# Fitting a minibinder to a helical face of Tigger transposable element-derived protein 2

How does a small protein grip a surface where oily side chains sit beside charged ones? Burying nonpolar groups is usually favorable, but taking water away from a charge is costly unless a partner replaces it. That is the problem posed by a mostly helical site on the HTH CENPB-type domain of human Tigger transposable element-derived protein 2.

Target sequence: KRKSMKSSTYEELDRVMIEWFNQQKTDGIPVSGTICAKQAKFFFDALGMEGDFNASSGWLTRFKQRHGIPKAA

Starting minibinder, 89 residues: MKRIFRFSLKDTEEIKELGRKLVGLKVEKVIVFKLEKRYYIMMTTKEVILILLSDGVVRIFDKNHRIIGEMRFRARRESKDIIVLEEIN

In silico complex, binder last:
């Protein structure tokens, strides 16, 4: 379902995070959960997403699961 | 005096040249994000990261993701993939 007026903000975040993650893998740079969280916050803010990123932690948890990123550290 | 930049969202080399002209540094990576009516262009150099938003704002971040600068342009779309940026004073 399309959200043209409100923007599909987590879809945007997911898209940029996937592209970033794939680039890290191509460059041989390991991605920890801490690095992932920091990068996601960066994109969240840079994209001008509304709300508190802390309230978005469920998305981050699922993103880490999808990509095999460890939760500790 | 007014600079005008014209580039294609599908042409990575044109986007690298844009970044080089904006900050005087070689752009090493370009990522273009296109969703619905918006686009975002991330240009990575050795020293800074530039993010161009579809409204013509370019935000400049250091490698620790702190914002260290901003440039503003008037942005328009000439076609599906062609963007024109005009300097504003």
């Amino acid at each position: 379902k399309r959200k043209s007026m409100k923007s599909s903000t987590y879809e945007e975040l997911d898209r940029v995070m996937i592209e970033w993650f794939n680039q890290q893998k191509t460059d041989g740079i390991p991605v920890s959960g801490t690095i992932c969280a920091k990068q996601a916050k960066f994109f969240f803010d840079a994209l001008g997403m509304e709300g508190d990123f802390n309230a978005s932690s469920g998305w981050l948890t699922r993103f880490k699961q999808r990509h095999g990123i460890p939760k500790a550290a | 005096m007014k600079r005008i930049f014209r580039f294609s969202l599908k042409d990575t080399e044109e986007i690298k040249e844009l970044g080089r002209k904006l900050v005087g540094l070689k752009v090493e990576k370009v990522i273009v994000f296109k969703l619905e009516k918006r686009y975002y262009i991330m240009m990575t150099t050795k020293e800074v990261i530039l993010i161009l938003l579809s409204d013509g704002v370019v935000r400049i971040f250091d490698k620790n993701h702190r914002i260290i600068g901003e440039m503003r342009f008037r942005a328009r779309r000439e076609s599906k993939d062609i963007i024109v940026l005009e300097e504003i004073n």

Every structure here is computed, and every effect comes from comparing predicted interfaces rather than from measurement. Each mutant carries changes to the binder and is judged against the incumbent, the best design so far, from which it is made.

## The binder's strands and loops

Problem: Would M42→R/I51→V leave the binder binding the target any differently from the starting design?

Solution: Yes, more weakly, by prediction. The changes put a charge on strand 3 and shorten a nonpolar side chain on strand 4. Neither design can be placed reliably on the target, so contacts cannot explain the drop.

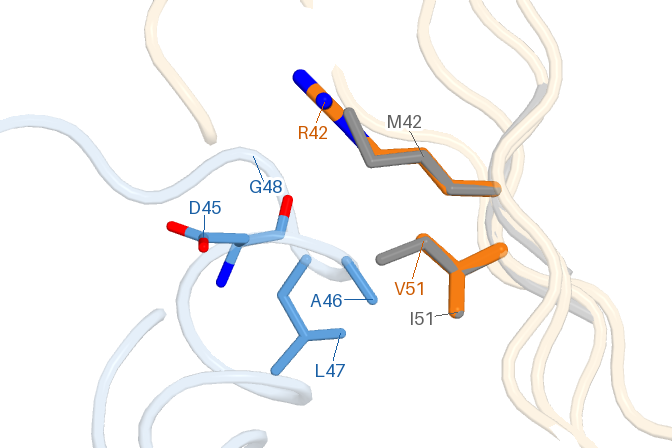
Close-up of M42→R/I51→V, with old side chains gray, new ones orange, and target D45, A46, L47 and G48 blue. Dashes in these pictures mark polar contacts in a single prediction; the text counts only contacts that most of the models share.

Problem: Does the K29→R/F33→Y mutant outperform the incumbent at binding?

Solution: No, they are predicted to perform alike. Both changes on strand 2 are conservative, one keeping a positive charge and the other an aromatic ring. The binder's placement remains uncertain, and the starting design stays.

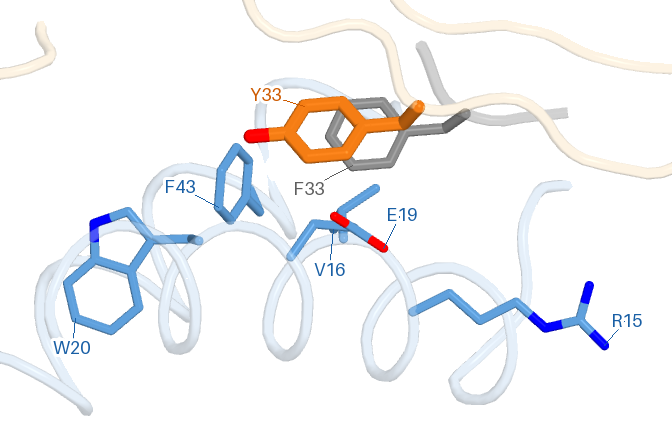
Close-up of F33→Y with target R15, V16, E19, W20 and F43.

Problem: Will the target be bound less tightly after M42→R alone?

Solution: Yes, less tightly in the model. Swapping nonpolar methionine for charged arginine is unfavorable in this background even with binder I51 intact. There is no dependable picture of the complex to say why.

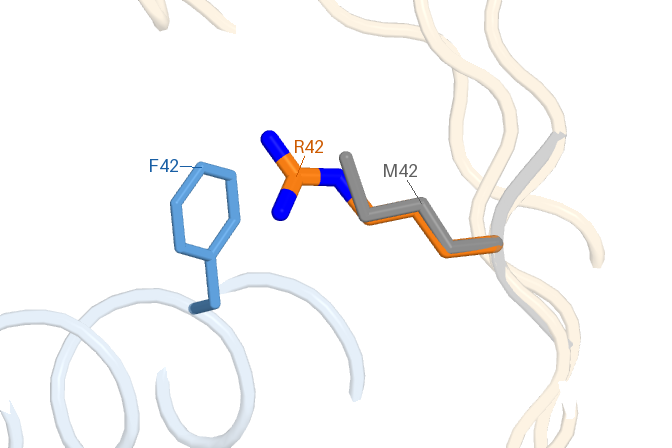
Close-up of M42→R with target F42.

Problem: Does the binder bind the target better with K16→A/L35→T?

Solution: No, predicted binding is about the same. Helix 1 loses a charge, and a loop leucine becomes a smaller, more polar threonine. The binder has no clear seat before or after, and neither change is kept.

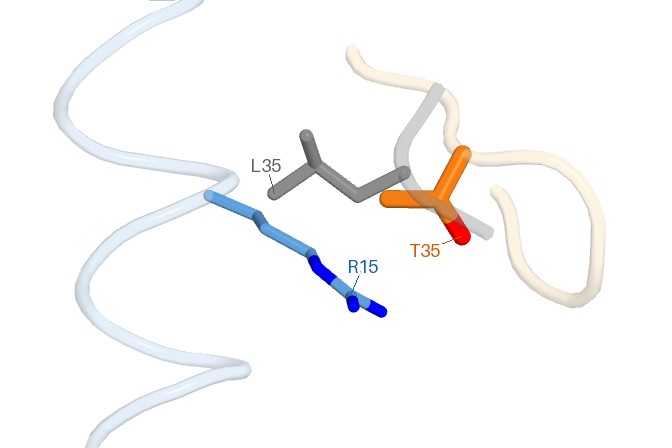
Close-up of L35→T with target R15.

Problem: How would binding shift if the binder took on L35→Y/H65→L?

Solution: It would probably strengthen slightly, and the model now settles on a placement. In one binder loop, Y35 hydrogen-bonds to target E11 and lies against E11, E12 and R15. In another, L65 rests on target K38 and F42. Leucine plausibly suits that aromatic ring and the lysine's hydrocarbon stem, but either change could be responsible. This mutant becomes the incumbent.

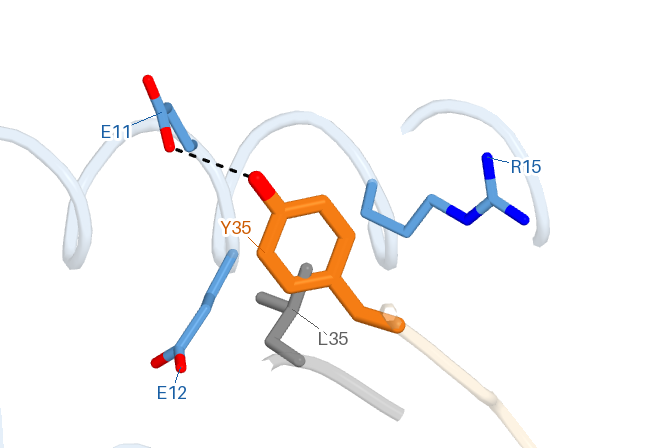
Close-up of L35→Y with target E11, E12 and R15.

## The sheet against the target's helices

Problem: Would M42→R leave the binder binding any differently from this incumbent?

Solution: Yes, it is expected to bind more weakly. Binder M42 sits against target F43 here, and with arginine the complex is no longer well defined. Losing a nonpolar contact with that ring may be the cost. Methionine stays.

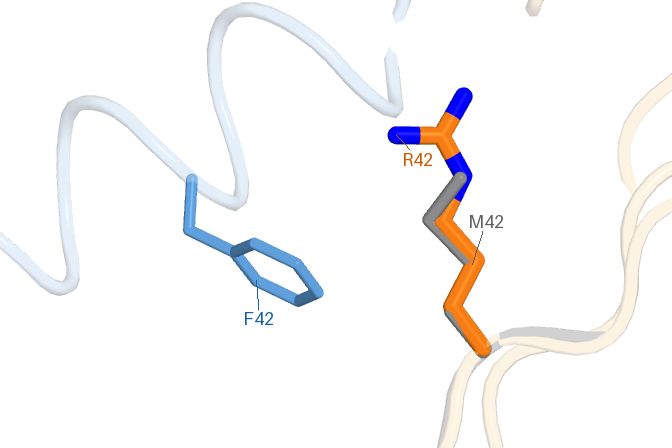
Close-up of M42→R with target F42.

Problem: Does the R59→V mutant outperform the incumbent at binding?

Solution: No, it underperforms in the prediction. Binder R59, on strand 5, donates a hydrogen bond to the backbone of target A46, near the end of a helix, where carbonyls are often available. Valine's short side chain has no donor, which may be why the mutant's placement is uncertain. Arginine stays.

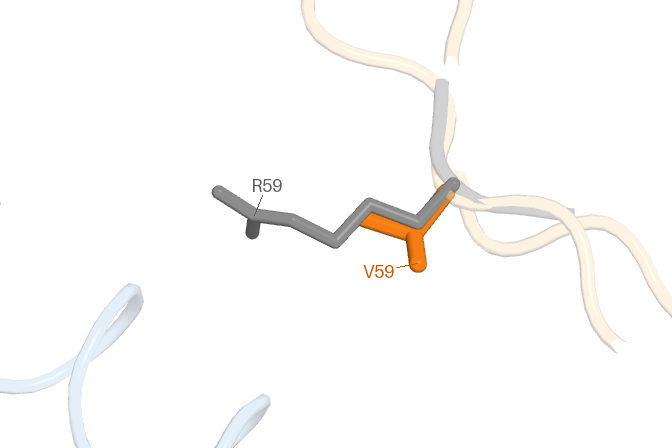
Close-up of R59→V on the binder.

Problem: Will the target be bound less tightly after Y35→L/Y40→L?

Solution: No, far more tightly, as computed. Binder position 35, leucine again, gives up its hydrogen bond to target E11 but still touches E12 and R15. On strand 3, binder Y40 hydrogen-bonds to target E12 and touches E12 and L47, whereas L40 keeps only the L47 contact. Binder L53 now also meets target L47, although binder E36 comes near the similarly negative target E11.

The smaller leucines may let the nonpolar surfaces fit more closely, outweighing hydrogen bonds that water could also supply. Their separate contributions are unknown, and both pass into the new incumbent.

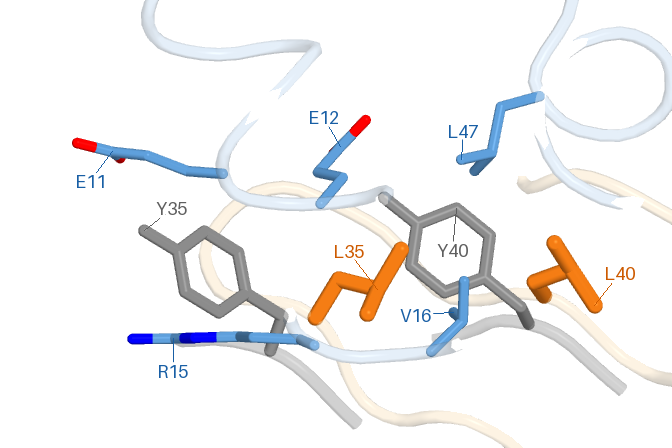
Close-up of Y35→L/Y40→L with target E11, E12, R15, V16 and L47.

Problem: Does this binder bind the target better with M42→R?

Solution: Yes, slightly better, by prediction. Binder M42 now leans on target F42, while arginine only grazes target Q39 and F42. Contacts also disappear between binder R38 and target E12, and between binder L65 and target Q39. None of this explains the gain. Since the same change is unfavorable without Y35→L/Y40→L, its effect appears to depend on the surrounding interface. R42 joins the incumbent.

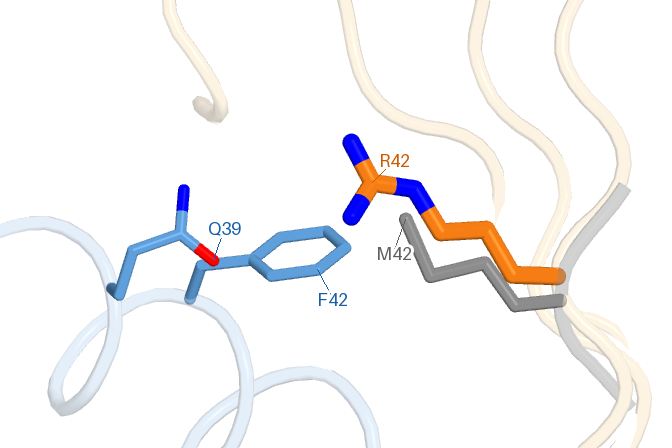
Close-up of M42→R with target Q39 and F42.

## Around target F42 and A46

Problem: How would binding shift if the binder took on F61→R/L65→V?

Solution: It is predicted to weaken greatly. Binder F61, on strand 5, covers target F42, D45 and A46, while binder L65 lies against target K38 and F42. The mutant has no reliable placement. Replacing a ring with a charge and shortening the leucine probably strips cover from this patch, though the blame cannot be divided.

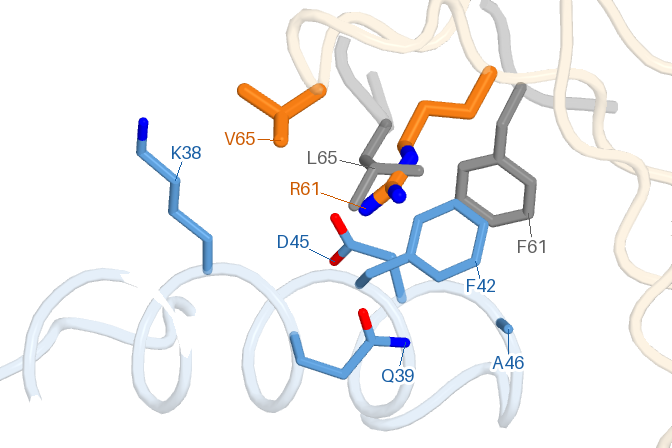
Close-up of F61→R/L65→V with target K38, Q39, F42, D45 and A46.

Problem: Would I51→V leave the binder binding any differently from the incumbent?

Solution: No, essentially no differently in the model. Valine reaches target F42 and A46 as isoleucine does, suggesting that the extra carbon is dispensable. Salt bridges appear from binder K29 to target D27 and from binder E36 to target K3, while binder K37 brings a like charge near K3. With no net gain, I51 stays.

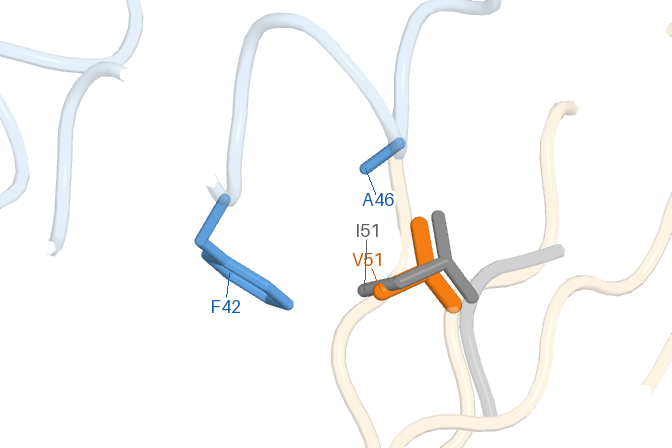
Close-up of I51→V with target F42 and A46.

Problem: Does the F61→K/L65→V mutant outperform the incumbent at binding?

Solution: No, it is predicted to fall far short. The arrangement of binder F61 and L65 around target F42 again gives way to an uncertain complex. Lysine, like arginine, could in principle pair with target D45, but neither appears to make up for the lost packing. Both mutants also carry L65→V, so position 61 alone cannot be blamed.

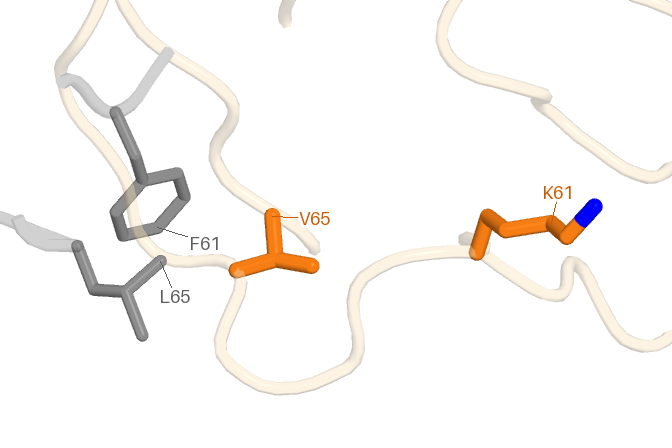
Close-up of F61→K/L65→V on the binder.

## Across the sheet to strand 2

Problem: Will the target be bound less tightly after L35→H/I51→F?

Solution: Yes, far less tightly, as modelled. In the incumbent, L35 touches target E12, R15 and V16, and I51 touches target F42 and A46. The mutant cannot be positioned with confidence. Histidine may fit the first spot poorly, phenylalanine may crowd the second, or both.

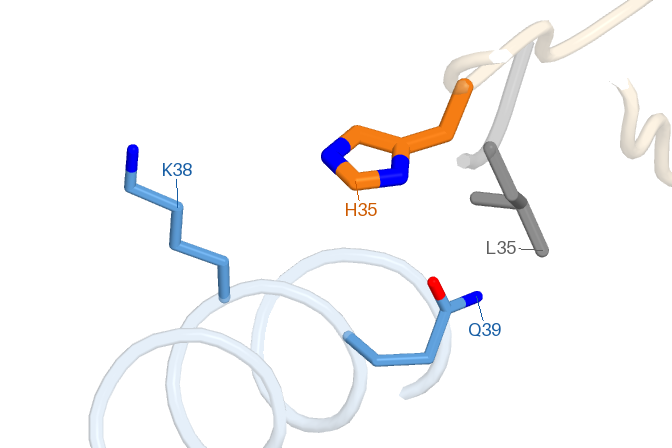
Close-up of L35→H with target K38 and Q39.

Problem: Does the binder bind the target better with R42→K?

Solution: No, expected binding is about the same. Lysine keeps the positive charge and settles against target F42, which arginine only brushes. Binder F33 gains contact with target W20, binder K34 makes a backbone hydrogen bond to target E19, and binder K37 hydrogen-bonds to target S8. These additions bring no clear advantage, so R42 stays.

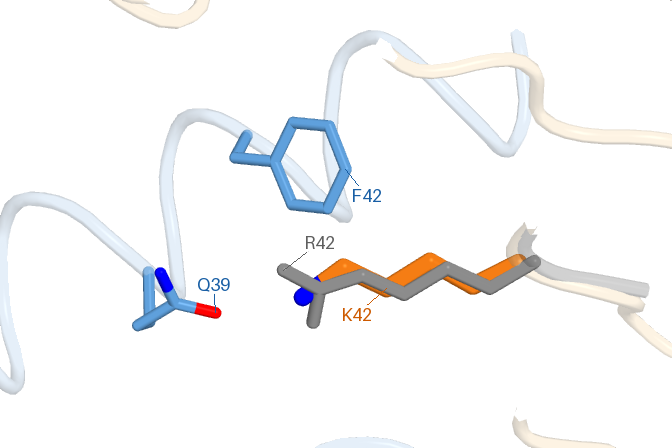
Close-up of R42→K with target Q39 and F42.

Problem: How would binding shift if the binder took on I31→E?

Solution: It would likely weaken, according to the model. Binder I31, on strand 2, has no consistent target partner, and glutamate only skims target Q23. Binder V32 gains a backbone hydrogen bond to Q23, and binder F33 meets target W20 and Q23. However, binder L35 leaves target E12, and binder L40 and L53 both leave target L47. The binder seems to shift at the expense of its nonpolar packing, so I31 stays.

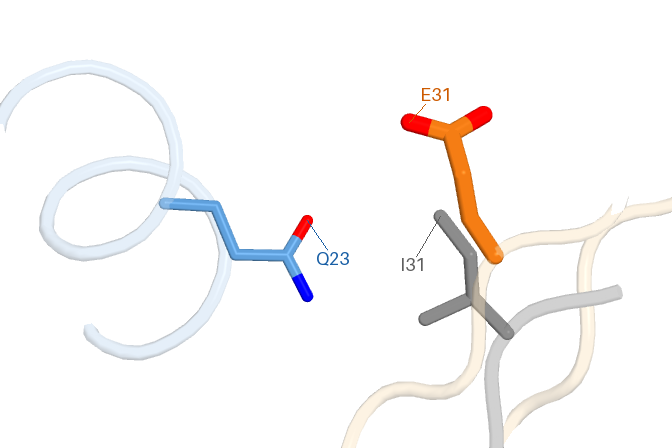
Close-up of I31→E with target Q23.

## The whole interface

The best design overall carries Y40→L/M42→R/H65→L relative to the start. Its predicted binding is far better than the starting design's, and its interface is modelled with moderate confidence.

Final sequence: MKRIFRFSLKDTEEIKELGRKLVGLKVEKVIVFKLEKRYLIRMTTKEVILILLSDGVVRIFDKNLRIIGEMRFRARRESKDIIVLEEIN

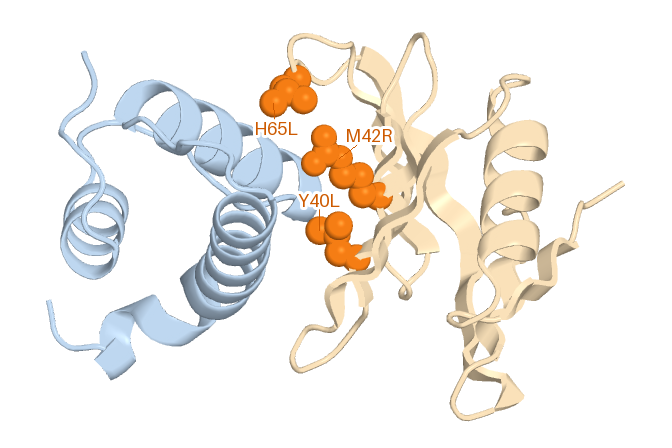
The whole final complex, with the target pale blue, the binder pale orange, and side chains that differ from the start as orange spheres.

The predictions favor nonpolar cover for target F42, A46 and L47. The binder supplies an aromatic ring at 61, leucines at 40, 53 and 65, and isoleucine or valine at 51, with R59 donating a hydrogen bond to the backbone of target A46. On the other target helix, binder F33 and L35 gather around target V16, and binder R38 forms a salt bridge with target E12. The roles of binder R38 and L53 rest on modelled contacts alone. Binder position 42 accepts arginine or lysine with leucines at 35, 40 and 65 in place, though arginine is unfavorable in the other backgrounds tried.

The predictions disfavor valine at binder position 59, glutamate at 31, a positive charge at 61 combined with valine at 65, and histidine at 35 combined with phenylalanine at 51. Overall, they favor preserving a close nonpolar fit over collecting extra polar contacts.